# Mutating a minibinder against a YlmC/YmxH family sporulation protein

Target, a YlmC/YmxH family sporulation protein from Clostridia: MTLGDLKQKDVINTLTGASLGKPMDIEFCANDGRVNALVVPGEFSLSALLRGERCGVAIPWDNICKIGDDVILVEIAECLTSR

Starting binder: LKKLIKKFKKRLKNPKNGKVRISLKNDYFDDIYLEGMSPDQAIKIVSKLLEAGDEEALQGILAILIILKKQGDYDTITSIFDKLESQ

All structures and binding effects described here were computed, and none was measured.

1. With V20N and I22K in the binder, predicted binding was far weaker than for the starting design, which remained the baseline. Both positions lay in the binder's first strand, whose backbone hydrogen-bonded to the target's F28 and I26. The I22 side chain also packed against those two hydrophobic residues. The mutant had no reliable pose, but polar or charged groups plausibly suited this greasy surface poorly.

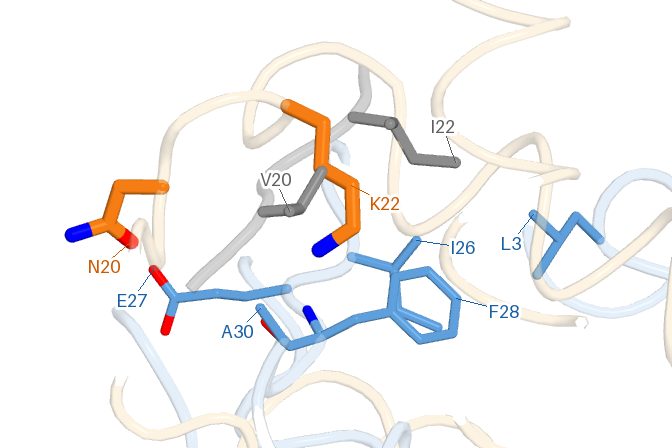
I22K and V20N laid onto the baseline pose near target L3, I26, F28 and A30, with old side chains gray, new ones orange and target residues blue. Throughout, dashed lines are the polar contacts of just the one model drawn; only those that persist from model to model count as bonds in the text.

2. K19Q and R21E made the modelled interaction much weaker and were dropped. On the same binder strand, K19 had rested against the target's E27 and N36, while R21 lay over target D25 and formed a salt bridge with E27. No dependable pose emerged. A glutamate facing those acidic residues would probably be repelled, although K19Q may have contributed too.

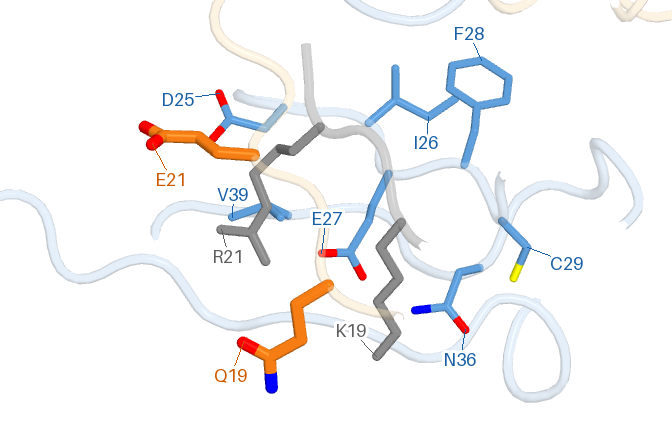
R21E and K19Q placed on the baseline pose beside target D25, E27, N36 and V39.

3. Y33G with K70S left predicted binding about the same, so the baseline stayed. In a binder loop, glycine gave up most of the tyrosine's packing against the target's T2. In the third helix, serine removed a positive charge from beside target R34 and hydrogen-bonded to the backbone of target D32. Either the effects offset each other or neither original side chain mattered much.

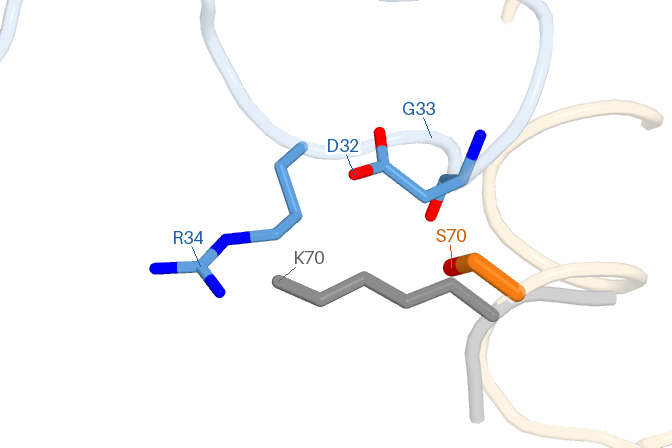
K70S with target D32, G33 and R34.

4. The mutant carrying G18M and D30E was predicted to bind far more weakly and was discarded. Binder G18, just before the first strand, had made a backbone hydrogen bond with target A30. Binder D30 had hydrogen-bonded to target T2 and G4 and formed a salt bridge with K7. Either larger side chain might have disturbed its loop, but without a trustworthy pose the cause remained open.

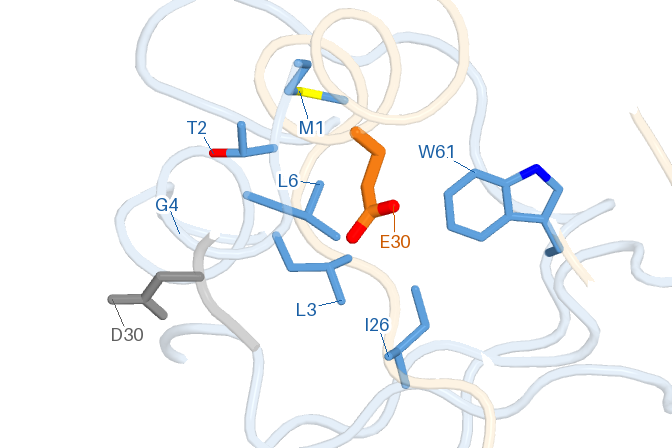
D30E overlaid on the baseline pose among target M1, T2, L3, G4 and W61.

5. After L24V and I67M, the modelled interface deteriorated severely, and neither was kept. Binder L24, just past the first strand, had nestled among the target's L3, K7, P23, M24 and D25. Binder I67 had reached target F28 from the third helix. The mutant could not be placed with confidence. A shorter, beta-branched valine may have filled the leucine's site badly, though the methionine could also have been responsible.

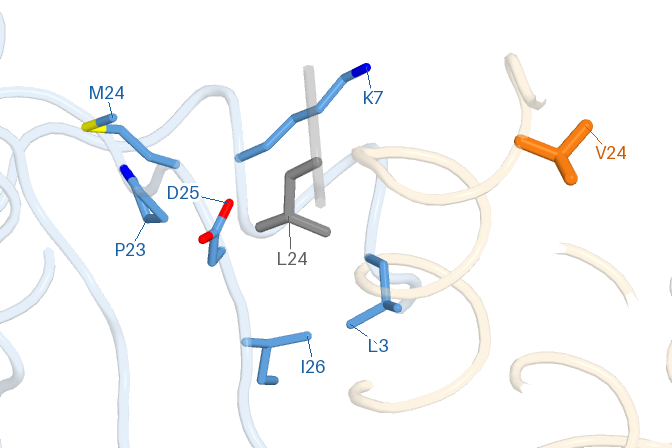
L24V set on the baseline pose with target L3, K7, P23, M24 and D25.

6. D30N and E35D produced no real change in predicted binding and were not adopted. Binder N30 kept the hydrogen bonds to target T2 and G4 and replaced the salt bridge to K7 with a hydrogen bond, suggesting that the charge was dispensable here. Further along the binder loop, the shorter D35 lost the glutamate's hydrogen bond to target M1.

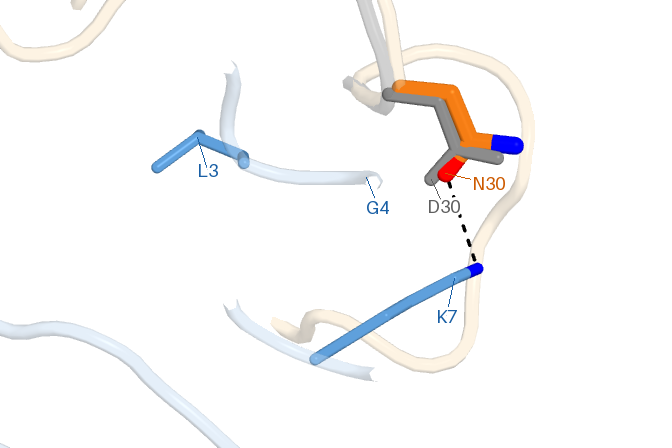
D30N next to target L3, G4 and K7.

7. K19I and Y33D strengthened the modelled interaction, and this mutant became the baseline. Binder I19 still packed on target E27 and N36 and now reached C29, while binder D33 kept contact with target T2 and added a hydrogen bond to the M1 backbone. Binder R21 also gained a salt bridge with target D25 and packing on V39. Isoleucine favors strands and may have steadied this one, but either mutation could explain the gain.

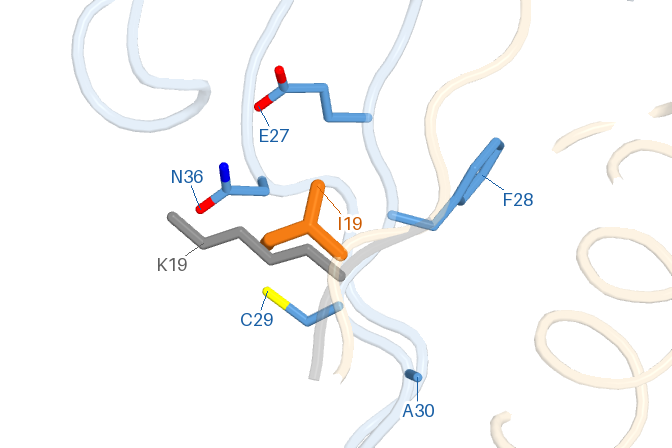
K19I alongside target E27, C29 and N36.

8. Predicted binding held steady with V20L and E35G, so neither was carried forward. Binder L20 made the same backbone hydrogen bond to target F28 as valine had, consistent with room for another aliphatic side chain. Glycine at binder position 35 lost the hydrogen bond to target M1, a further hint that this bond contributed little.

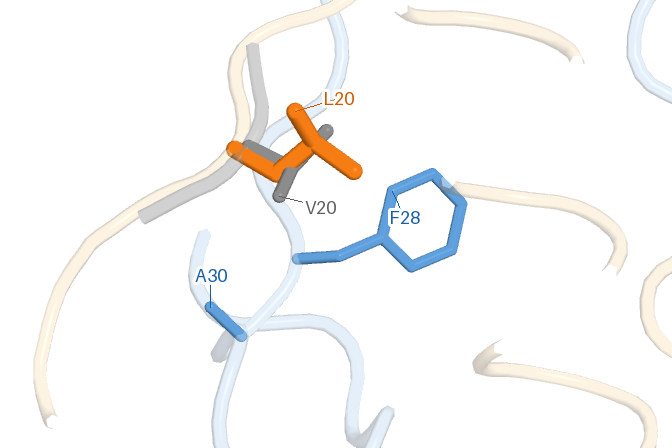
V20L near target F28 and A30.

9. I22E combined with E35V made predicted binding much weaker, and the baseline was retained. No credible pose was found. Since binder position 35 had already tolerated losing its bond to target M1, the likelier cause was the charge replacing binder I22 against the target's I26 and F28. This echoed the mutant containing I22K, though neither substitution was tested alone.

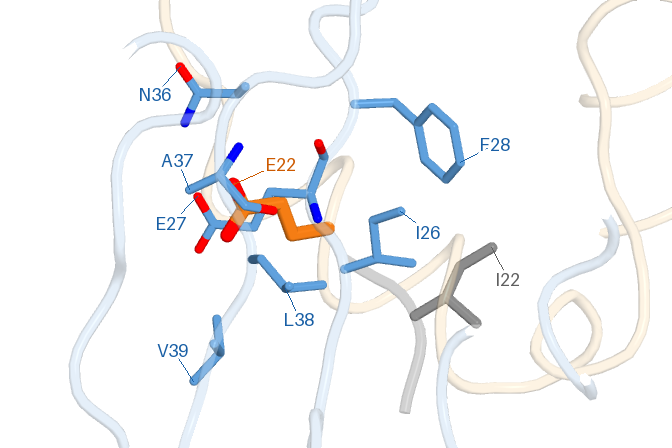
I22E superimposed on the baseline pose near target I26, E27, F28 and V39.

10. The mutant with V20I and S23N was predicted to bind more tightly and took over as the baseline. Binder I20 kept its backbone bond to target F28 and added packing on A30, whereas N23, on the same strand, only grazed target M24 and D25, as serine had. Binder K16 and N17 gained hydrogen bonds to target N31, and binder L24 reached target I26. The strand and its flanking loops may have seated better, through either mutation.

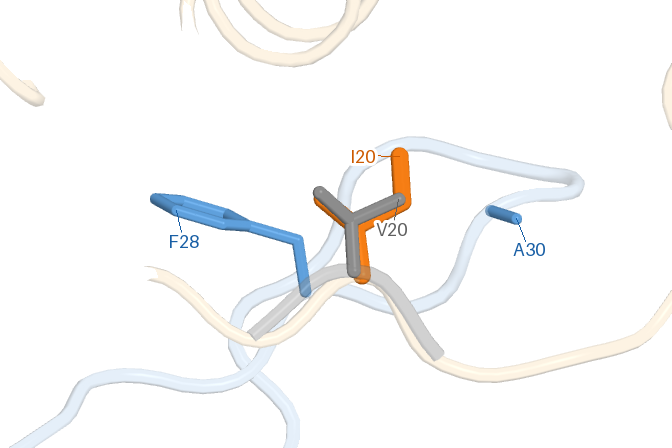
V20I beside target F28 and A30.

11. With K3E and E35D, the modelled interaction was essentially unchanged, as was the baseline. Binder position 3, in the first helix, had no lasting contact with the target with either charge. This time binder D35 preserved the hydrogen bond to the target's M1 backbone, so both mutations left their contacts as they were.

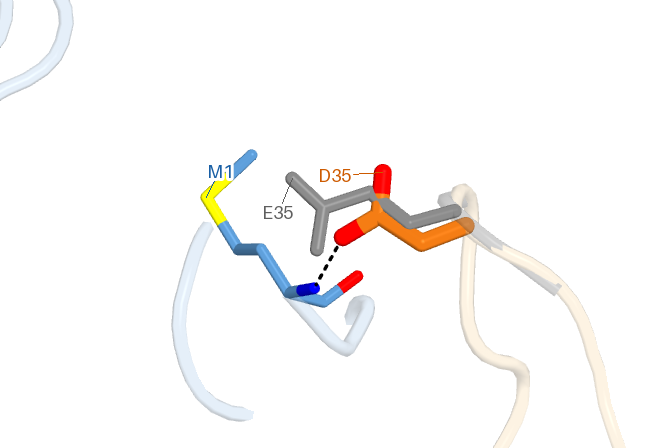
E35D with target M1.

12. I20L and D30H neither improved nor worsened the modelled interface appreciably, and were set aside. Binder L20 reproduced the isoleucine's contacts with target F28 and A30. Binder H30 kept the hydrogen bonds to target T2 and G4 and packed against K7 in place of the salt bridge. The bridge between binder R21 and target E27 also disappeared, suggesting that neither ion pair was essential.

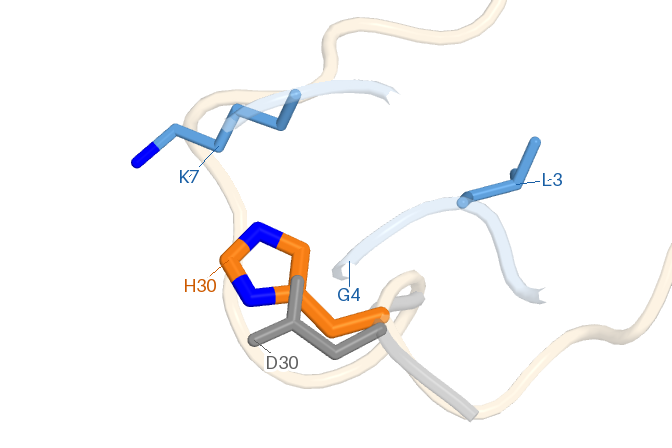
D30H near target L3, G4 and K7.

13. For I66L with K70R, predicted binding was about level with the baseline, which stood. Both positions, in the binder's third helix, lost contact with target G33, while L66 stayed on target A30. Binder R70 packed against target R34 but brought like charges together, which may have limited any benefit from that contact.

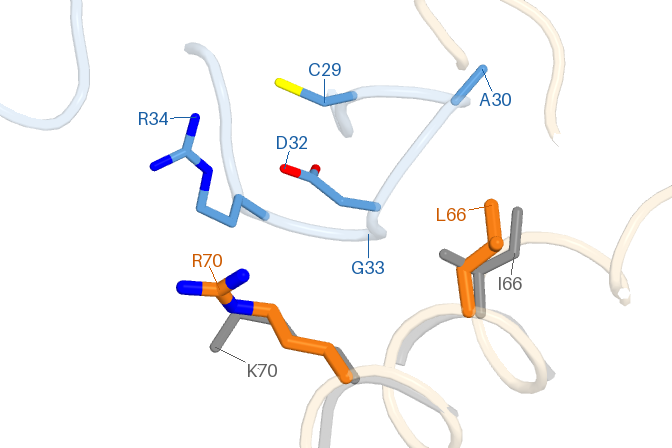
I66L and K70R facing target A30, G33 and R34.

14. N23S, D30N and K70M together weakened the modelled interaction and were not kept. Binder S23 still hardly met the target, N30 again traded the salt bridge with target K7 for a hydrogen bond, and M70 touched target G33 but not R34. Binder K16 lost its backbone bond to target N31. That bond had appeared alongside S23N, so the reversal may have acted indirectly, though the mutations could not be separated.

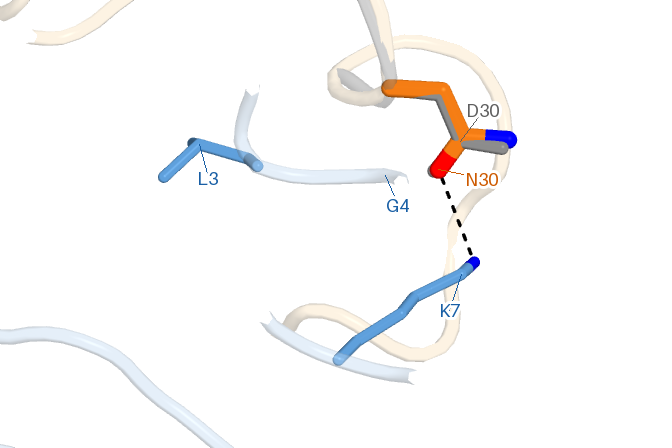
D30N shown with target L3, G4 and K7.

15. I20K and N23H gave far weaker predicted binding, leaving the baseline in place. Binder I20 had packed on target A30 and backbone-bonded to F28, while binder N23 had scarcely touched the target. No convincing pose was obtained. Position 20 had accepted valine, leucine and isoleucine, but both mutants with a polar residue there fared badly, so it probably needed a hydrophobic side chain.

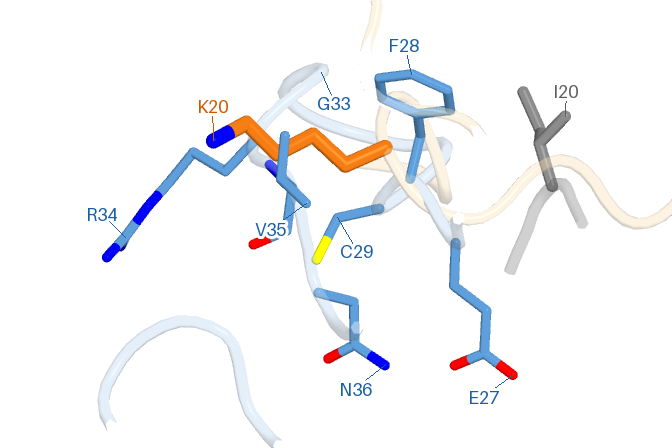
I20K laid over the baseline pose near target F28, C29, G33 and V35.

16. With E35A, I66L and K70M, the modelled interface improved, and all three entered the baseline. Binder A35 gave up the hydrogen bond to target M1, L66 packed on target A30, and M70 lay against target R34 without a competing positive charge. That neutral contact may have helped, but K70M had also appeared in a mutant predicted to bind more weakly, and I66L in an unchanged one. The contacts, several of which were lost, did not clearly explain the gain.

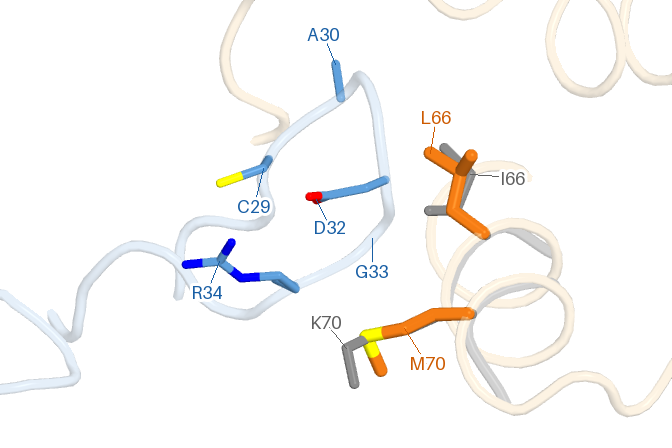
I66L and K70M by target A30, G33 and R34.

17. The mutant bearing R11F, G18S and K48R was predicted to bind more weakly and was passed over. Binder F11, in the first helix, and P15 gained packing on target A30, while binder I20 lost it and K16 lost its bond to target N31. Binder S18 kept the backbone bond to A30, and position 48 in the second helix stayed off the interface. Crowding by phenylalanine or the loss of glycine's flexibility may have shifted the loop.

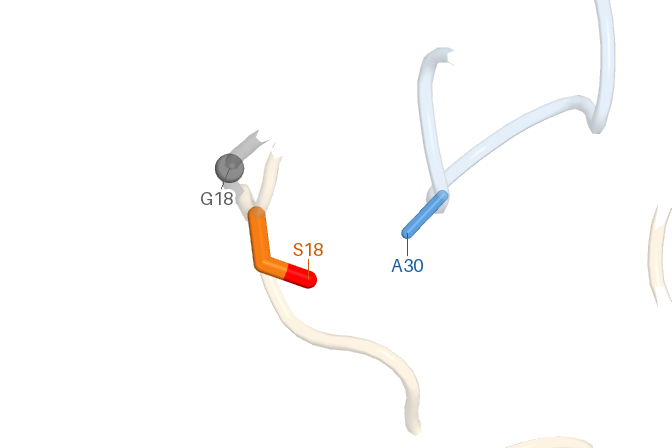
G18S next to target A30.

18. Predicted binding became weaker with I20V and D33F, so both were dropped. Binder V20 retained the contacts with target F28 and A30. Binder F33 still packed on target T2 but could not make the aspartate's hydrogen bond to the M1 backbone, and neighboring L34 lost contact with target I26. These losses offered a plausible explanation, although the smaller valine may have shared in the effect.

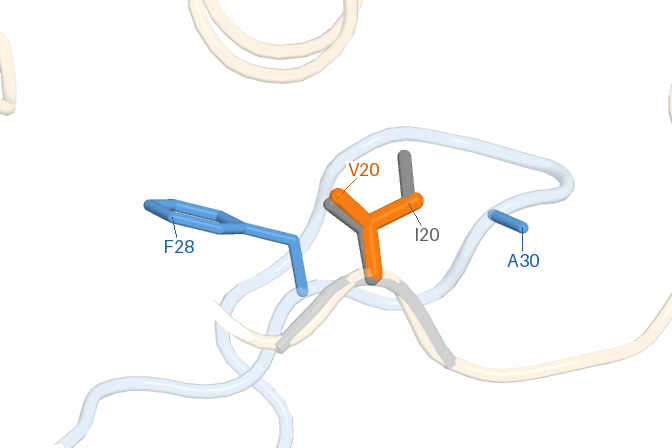
I20V with target F28 and A30.

19. F29T and A35D weakened the modelled interaction, and the baseline was kept. Binder loop position 29 only brushed target L3 with either side chain, and D35 restored a hydrogen bond to the target's M1 backbone. The contacts therefore did not account for the result. The phenylalanine may have supported the binder's own fold, or alanine may have suited position 35 better.

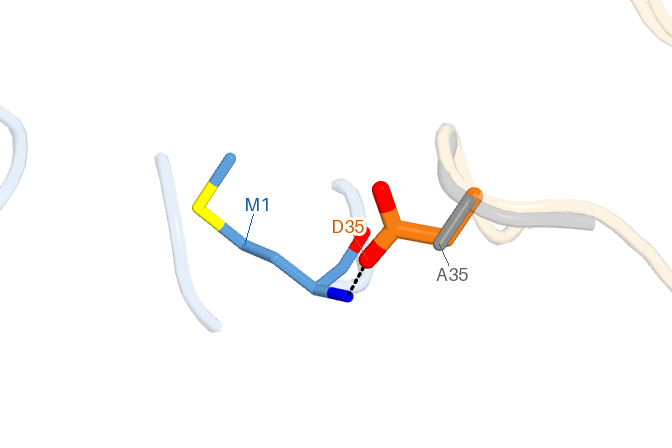
A35D beside target M1.

The best design overall was mutant 16, which carried K19I, V20I, S23N, Y33D, E35A, I66L and K70M. It had a confidently modelled interface and was predicted to bind far more tightly than the starting design.

Final binder: LKKLIKKFKKRLKNPKNGIIRINLKNDYFDDIDLAGMSPDQAIKIVSKLLEAGDEEALQGILAILLILKMQGDYDTITSIFDKLESQ

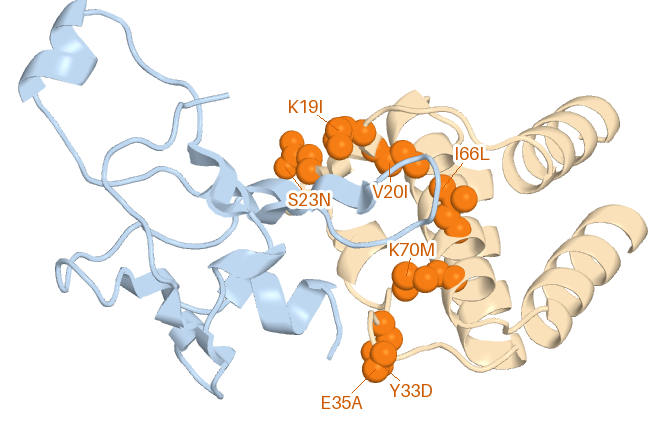
The final complex, with the target pale blue, the binder pale orange and side chains that differ from the start as orange spheres.

The predictions favored a binder that paired its backbone with the target in two places: residues 16 to 24 along the target's M24 to N31, and residues 30 to 34 along the target's M1 to G4. Hydrophobic side chains accompanied this pairing. Binder I22, L24, L34 and I67 covered the patch formed by target L3, I26 and F28, with isoleucine at binder position 19 and isoleucine or leucine at 20 extending the packing.

Around that core, the favored binder had arginine at 21 facing the target's acidic D25 and E27, aspartate at 33 bonding to the target's M1 backbone, and leucine at 66 and neutral methionine at 70 against target A30 and R34. It also had glycine at 18, asparagine at 23 and alanine at 35, whose roles were less clear. At binder position 30, the backbone hydrogen bonds seemed to matter more than the salt bridge to target K7.

The predictions argued against polar or charged residues at binder positions 20 and 22, an acid at 21, a shorter side chain at 24 and replacing G18. Because every mutant combined mutations, these preferences remained inferences about each position.